# Designing an antibody Fv against a clostridial nucleotidyl transferase domain

The target is a polymerase nucleotidyl transferase domain-containing protein from Clostridia.

Target sequence: MENVQDIALEFSRLAKGILGSRLTKVILYGSCARGDYTENSDIDIMLLTTLSDKEIEKIETEVFNLAFEFEMKYFVDISVVIKNEEQFNYWLGALPF

Starting Fv, numbered sequentially along each chain: VH: EVQLQQSGAELVKPGSSVKISCKTSGDTNDDYAMNWVKQSHGKSLEWIGNIFPLVGFKRYNQKFKGKATLTVDKSSSTAYIQLNSLTSEDSAVYYCARDELLNDDDGHYGMAYWGQGTTLTVSS VL: DIVMTQSPASLSASVGDTVTITCRASEFIDDYLTWYQQKQGGSPQLLVYAASKLVDAVPSRFSGSGSGTQFSLKINRLQPEDFGTYYCQHSYTVPYAFGGGTKLEIK

Modelled complex:
Amino acid sequence: MENVQDIALEFSRLAKGILGSRLTKVILYGSCARGDYTENSDIDIMLLTTLSDKEIEKIETEVFNLAFEFEMKYFVDISVVIKNEEQFNYWLGALPF
Amino acid sequence: EVQLQQSGAELVKPGSSVKISCKTSGDTNDDYAMNWVKQSHGKSLEWIGNIFPLVGFKRYNQKFKGKATLTVDKSSSTAYIQLNSLTSEDSAVYYCARDELLNDDDGHYGMAYWGQGTTLTVSS
Amino acid sequence: DIVMTQSPASLSASVGDTVTITCRASEFIDDYLTWYQQKQGGSPQLLVYAASKLVDAVPSRFSGSGSGTQFSLKINRLQPEDFGTYYCQHSYTVPYAFGGGTKLEIK
Repeated sequence: MENVQDIALEFSRLAKGILGSRLTKVILYGSCARGDYTENSDIDIMLLTTLSDKEIEKIETEVFNLAFEFEMKYFVDISVVIKNEEQFNYWLGALPF
Repeated sequence: EVQLQQSGAELVKPGSSVKISCKTSGDTNDDYAMNWVKQSHGKSLEWIGNIFPLVGFKRYNQKFKGKATLTVDKSSSTAYIQLNSLTSEDSAVYYCARDELLNDDDGHYGMAYWGQGTTLTVSS
Repeated sequence: DIVMTQSPASLSASVGDTVTITCRASEFIDDYLTWYQQKQGGSPQLLVYAASKLVDAVPSRFSGSGSGTQFSLKINRLQPEDFGTYYCQHSYTVPYAFGGGTKLEIK
């Protein structure tokens, strides 16, 4: 509840430390983005990267373990999704809107 | 300016444990990773692991898991490595070295600050 | 684990020479490569990060290049203070790893 934006920012900085330039964008979405976050809600974070699916598999455990440490420190639930940015943008363009 | 000061040389017997300290001065920032590196005499450098003091997140080289334990005391800006069940193969110089997580656009800056090293000698 | 293979293991050169040290990764590491210099009796010092970016205060006669699996450190107009041991290191995945080092001796 308090400082959800600050928690997400701290997580993003350390995730940047793990991924470096491979991390291109961090998106806070879901209830946090809408402003209707509750203590029962996840903090929904998407990491857009230059990584292929195979490369994501190699790094994702490390990122999830980082998220777990934030959950234990701040008593929050963090849901992290890691995507290739080009594939993400392709799917956005391919969806019927 | 950031400086890392390590504890002094250690001469110890096989089977014992040692705890080496690395004190940071010159800033109070927690946004870094503290790495530990082993250099055997005349040999290449080996990465032991690191710790992110902000949340206590630790990463280990599997070779050193069980041998080394990384901790920090944030109140004193001091990182520690504990080495257990020492053998002569653990004799080396041990360095702490800091990655600056937020000093670089790319986020993979490298270890910009190094301690002076701590010589560990394990002898019978 | 990603292995870094560094060559040559030692190199003798004269002041004023241009030298090149190479480093090969066993797997793709993009540009997640750093170069360190260690002078006798001292700690390693960061020279180059992101394969090609020079740390402030490092003389411009040093340059790094490469990406993927093949990397080089070049030193132009070698000076007496450049003598020492040079290490490459990747930070692409855990565990991080160093090359075996290149001892640069000035003739």

Every structure and outcome we discuss is a prediction, with no laboratory measurement behind it.

## The light-chain loops and CDR-H2

We begin with VH L101->I + VL Y32->K + VL S91->G + VL V94->F, and predicted affinity is far lower. The model cannot place this candidate reliably. Three of the original residues only graze the target, but VL Y32 hydrogen-bonds to the target's L19, S21 and R22. Losing it is a plausible cause, though four simultaneous mutations leave that open.

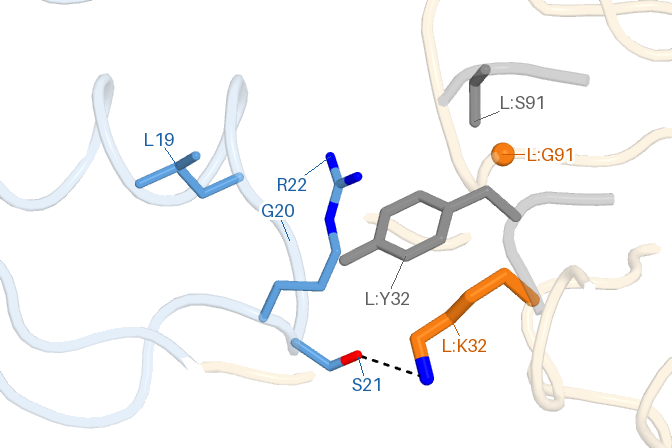
VL Y32->K and VL S91->G near target L19, G20, S21 and R22, with old side chains gray, new ones orange and target residues blue. Here and below, any dashes link polar atoms that lie close in one sampled model; the text counts only contacts that most of the models share.

Next, VH F57->Y + VH R59->Y + VH D105->A + VL Y32->L is expected to hurt badly. In the parent sequence, VH F57 lies against target E62, N65, L66 and E69, while VH R59 forms a salt bridge with E62. Both change, VL Y32 loses its hydrogen-bonding group, and no dependable pose emerges.

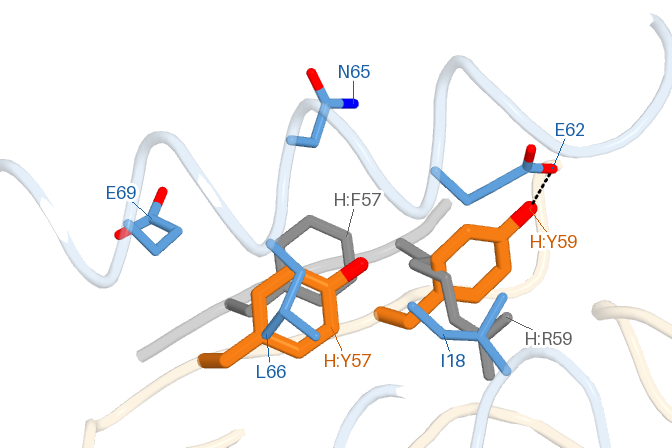
VH F57->Y and VH R59->Y beside target I18, E62, N65, L66 and E69.

## CDR-H1 and the target helices

With VH D31->E, predicted affinity is higher. Glutamate keeps the salt bridge to target R13 and, one carbon longer, also reaches L14. Elsewhere, VH F52 gains contact with target I18, VH L54 with F70, and VH Y109 with G17. This closer fit seems to outweigh a new proximity to the target's negative E10. The candidate becomes the parent sequence.

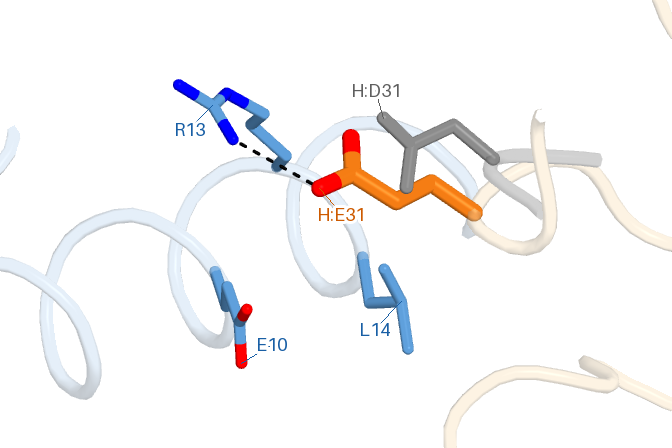
VH D31->E with target E10, R13 and L14.

## Across the heavy-chain loops

VH R59->I + VH D106->G + VH G107->S + VH Y109->Q is much less likely to bind, by the model. Isoleucine cannot form the salt bridge to target E62, and glutamine removes the ring resting on target K16 and G17. Either could explain why the pose becomes uncertain.

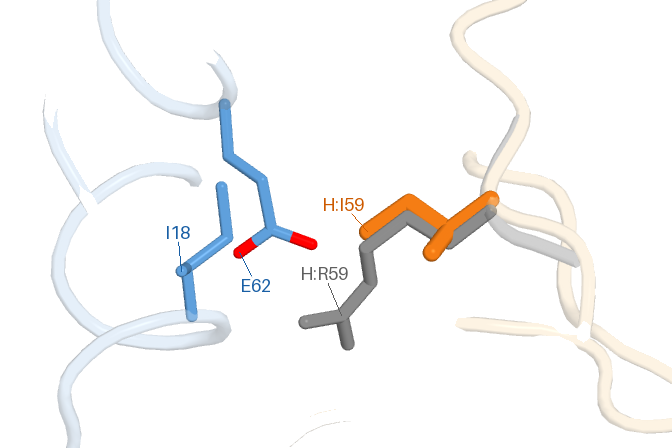
VH R59->I, overlaid on the parent sequence's pose, near target I18 and E62.

The pair VH F57->Y + VH R59->G is predicted to destabilize the complex severely. Tyrosine adds a hydroxyl to a well-contacted ring, while glycine removes the side chain that pairs with target E62. The model finds no convincing arrangement, and we cannot separate the two effects.

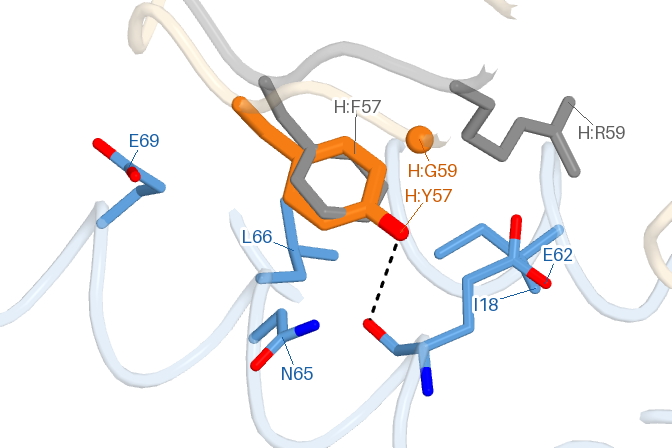
VH F57->Y and VH R59->G facing target I18, E62, N65, L66 and E69.

For VH E31->Y + VH V55->N + VH Y109->N + VL Y92->E, predicted affinity is far lower, with no trustworthy pose. The charge that pairs with target R13 disappears, and polar asparagines replace side chains touching target E69 and F70, and K16 and G17. VL Y92, which contacts target R22 and hydrogen-bonds to E55, becomes an acid that might repel E55.

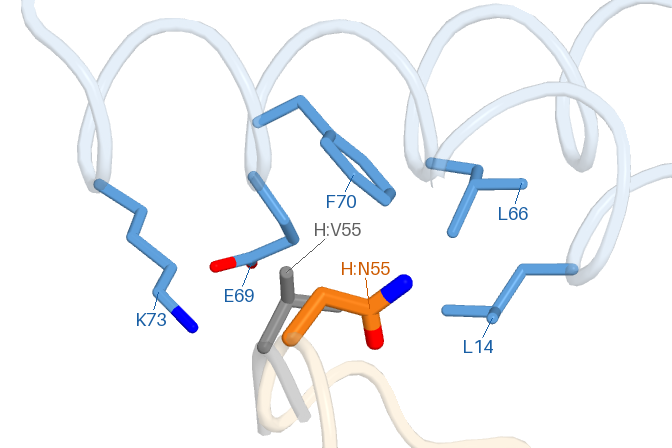
VH V55->N, laid onto the parent sequence's pose, among target L14, L66, E69, F70 and K73.

VH L54->E + VH F57->V + VH D106->K + VH Y109->F is expected to hurt greatly, leaving the docking unresolved. VH L54 normally sits against target E10, L14 and F70, so glutamate would bring charge to a largely oily patch, next to another acid. Valine probably cannot cover the surface that VH F57 does.

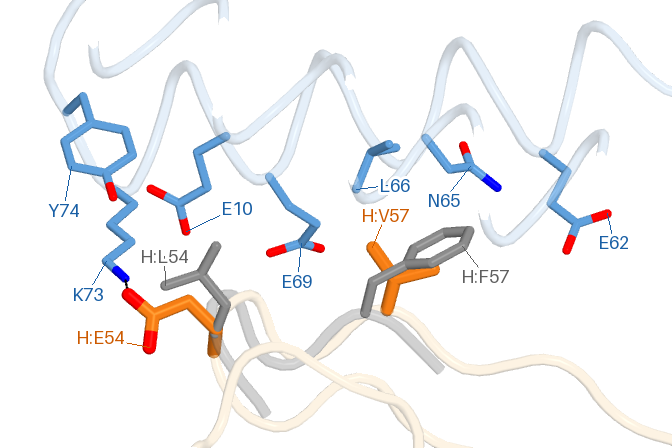
VH F57->V and VH L54->E with target E10, E62, N65, L66, E69, K73 and Y74.

Within CDR-H3, VH G107->M + VH Y109->D gives lower predicted affinity. Methionine only brushes target K16. Aspartate gives up the tyrosine's contact with K16 and G17 and merely skims G20 and S21. Small gains by VH F52 and VL Y32 apparently do not make up the difference.

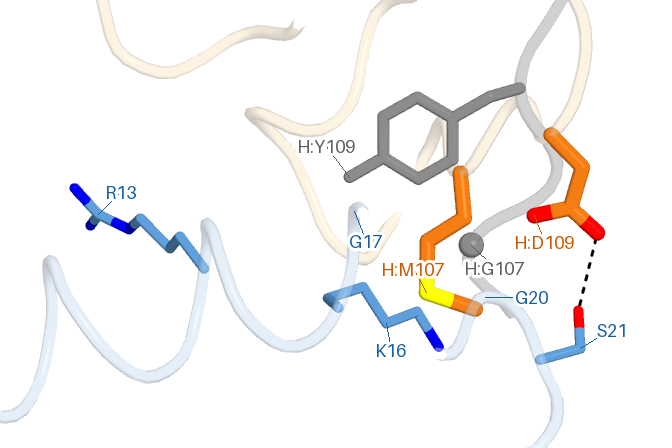
VH Y109->D and VH G107->M near target R13, K16, G17, G20 and S21.

On its own, VH F57->R makes binding far less likely, by the model. With target E62 and E69 nearby, a positive charge might look attractive, yet no reliable pose forms. I infer that this site favors a flat, nonpolar ring against L66 and the carbon portions of its neighbors.

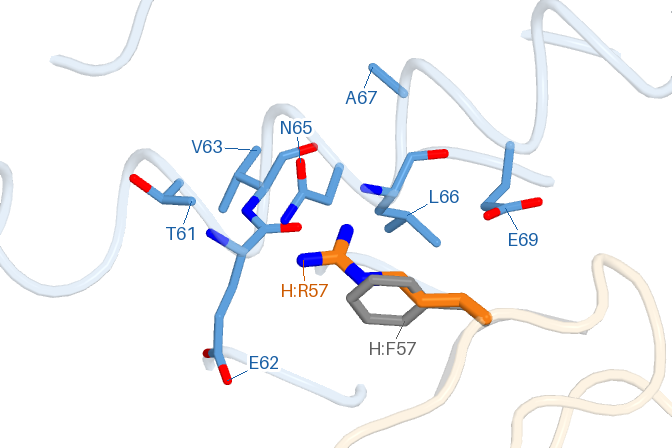
VH F57->R, superimposed on the parent sequence's pose, along target E62, N65, L66 and E69.

VH E31->Y + VH V55->I + VH F57->Q + VL Y92->R is predicted to be strongly destabilizing. The model cannot settle on a pose. The candidate gives up both the VH F57 ring and the acid facing target R13, and its new VL arginine could repel target R22.

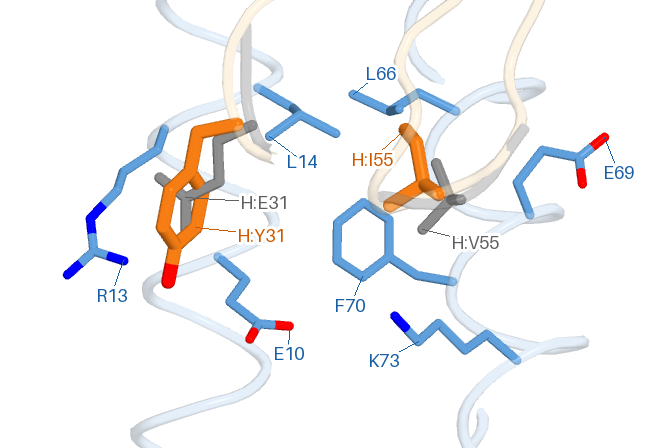
VH E31->Y and VH V55->I, placed on the parent sequence's pose, near target E10, R13, L14, L66, E69, F70 and K73.

## Around the target's G17 and S21

With VH Y109->W alone, predicted affinity is lower. The larger ring keeps target G17 but trades K16 for G20. VH L54 also loses target F70, while VH E31 moves away from E10. Extra bulk here seems to unsettle the fit some distance away.

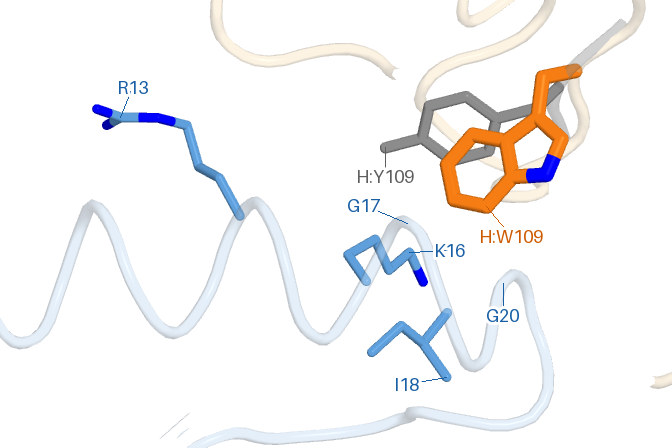
VH Y109->W with target R13, K16, G17, I18 and G20.

VH Y109->F + VL Y32->E is expected to help. Phenylalanine keeps contact with target K16 and G17, suggesting that the hydroxyl is dispensable. VL E32 hydrogen-bonds to the backbone and side chain of target S21, but loses the tyrosine's links to L19 and R22. VH R59 gains contact with target I18. The contacts do not clearly explain the gain or assign it to either mutation. Both enter the parent sequence.

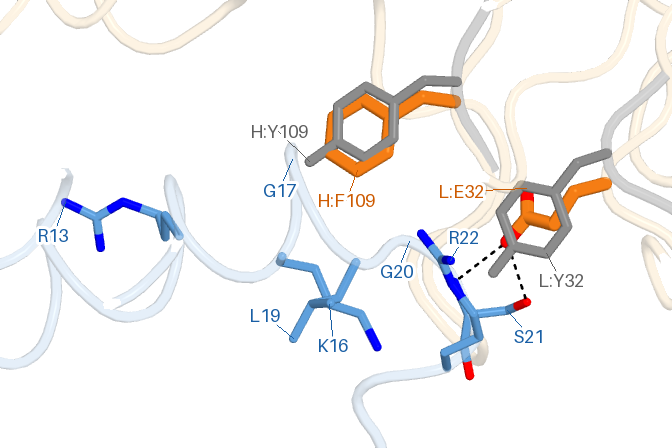
VL Y32->E and VH Y109->F around target K16, G17, L19, G20, S21 and R22.

## Charges and rings on both chains

After VH R59->E + VL S91->T, predicted affinity is far lower and the pose is uncertain. VL S91 makes only glancing contact with target R22. The likelier cause is the charge reversal, which would turn the salt bridge with target E62 into a repulsion.

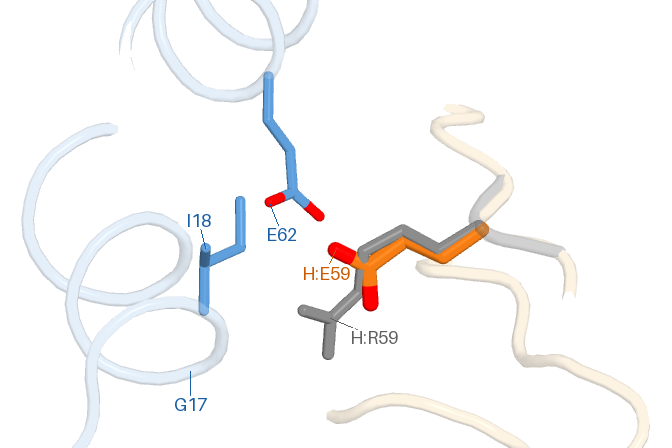
VH R59->E, overlaid on the parent sequence's pose, near target G17, I18 and E62.

VH E31->K + VH R59->N + VH D106->W + VL Y92->D is much less likely to bind, by the model. The Fv docks differently, without the salt bridges to target R13 and E62. VH K31 now meets target D6 and L9, VH W106 meets S12 and V26, and VH N59 just brushes L14. VL D92 hydrogen-bonds to target S21. These new contacts evidently do not replace the old ones.

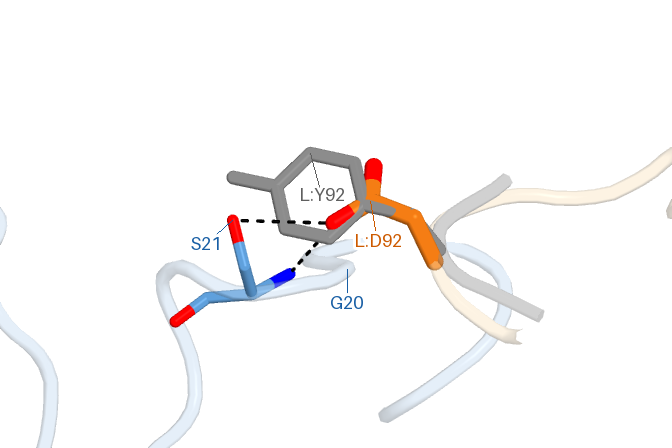
VL Y92->D beside target G20 and S21, with the old binder laid onto the new pose.

VH E31->L + VH R59->K + VH D106->V + VH F109->W is expected to hurt substantially. The pose shifts. VH L31 touches target E10, L14 and F70 but cannot pair with R13. VH K59, though still positive, bonds to the target's G17 backbone instead of E62, and VH W109 exchanges target K16 for L14. A new salt bridge from VH D30 to target K73 does not rescue the candidate.

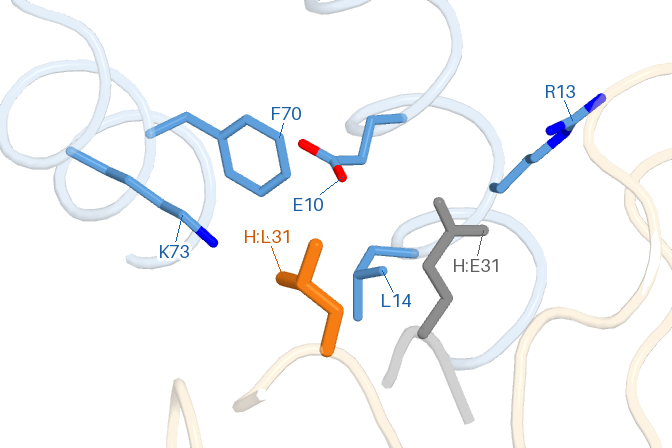
VH E31->L with target E10, R13, L14, F70 and K73.

VH F52->L + VH D106->S + VH F109->L + VL Y92->E is predicted to destabilize the complex sharply. Three aromatic rings go at once: VH F52 from target L14, G17 and I18, VH F109 from K16 and G17, and VL Y92 from R22. No credible pose remains, perhaps because leucine keeps the hydrophobicity but lacks the flat shape.

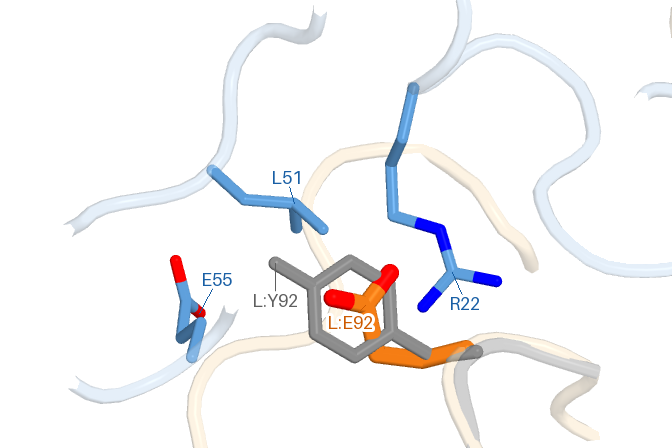
VL Y92->E, set on the parent sequence's pose, near target R22, L51 and E55.

## The CDR-H3 loop

With VH N103->D + VH G107->N + VH F109->Y + VH G110->A, predicted affinity is higher. VH G107 offered a backbone hydrogen bond to target S21. Asparagine instead rests against K16 and G20 and hydrogen-bonds to the backbone of G20 and L23. The restored tyrosine keeps target K16 and G17, and VH R59 loses some contact with E62 but retains the salt bridge.

VH D103 and A110 make no steady contact, though they could influence the loop's shape. Asparagine is the most visible explanation, but it is never tested alone. All four mutations carry forward.

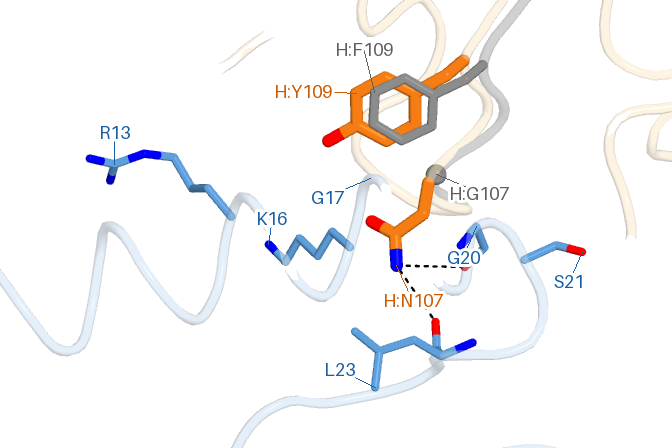
VH G107->N and VH F109->Y with target K16, G17, G20, S21 and L23.

## What this target wants

That last candidate is the best overall, with a confidently modelled interface and far higher predicted affinity than the start. Its net changes are VH D31->E + VH N103->D + VH G107->N + VH G110->A + VL Y32->E.

Final sequence: VH: EVQLQQSGAELVKPGSSVKISCKTSGDTNDEYAMNWVKQSHGKSLEWIGNIFPLVGFKRYNQKFKGKATLTVDKSSSTAYIQLNSLTSEDSAVYYCARDELLDDDDNHYAMAYWGQGTTLTVSS VL: DIVMTQSPASLSASVGDTVTITCRASEFIDDELTWYQQKQGGSPQLLVYAASKLVDAVPSRFSGSGSGTQFSLKINRLQPEDFGTYYCQHSYTVPYAFGGGTKLEIK

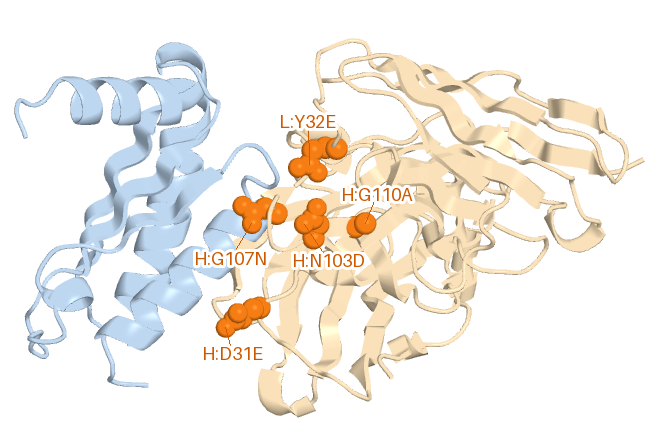
The final complex, with the target pale blue, the binder pale orange and side chains that differ from the start as orange spheres.

The predictions favor a nonpolar center, with VH F52, L54, V55 and F57 covering target L14, I18, L66 and F70. Salt bridges flank it, from VH E31 to target R13 and from VH R59 to E62. Glutamate outperforms aspartate at VH 31, and every candidate that replaces VH R59 fares much worse, although always with other mutations present.

Over target K16 and G17, the model favors tyrosine or phenylalanine at VH 109. The target loop from G20 to L23 appears to suit hydrogen-bonding partners: asparagine at VH 107, glutamate at VL 32, and the backbone of VL Y92, whose ring lies against R22.

The clearest things to avoid, each tested alone, are arginine at VH 57 and tryptophan at VH 109. The combined mutations also argue against breaking either salt bridge, making the nonpolar center polar, or putting a charge at VL 92.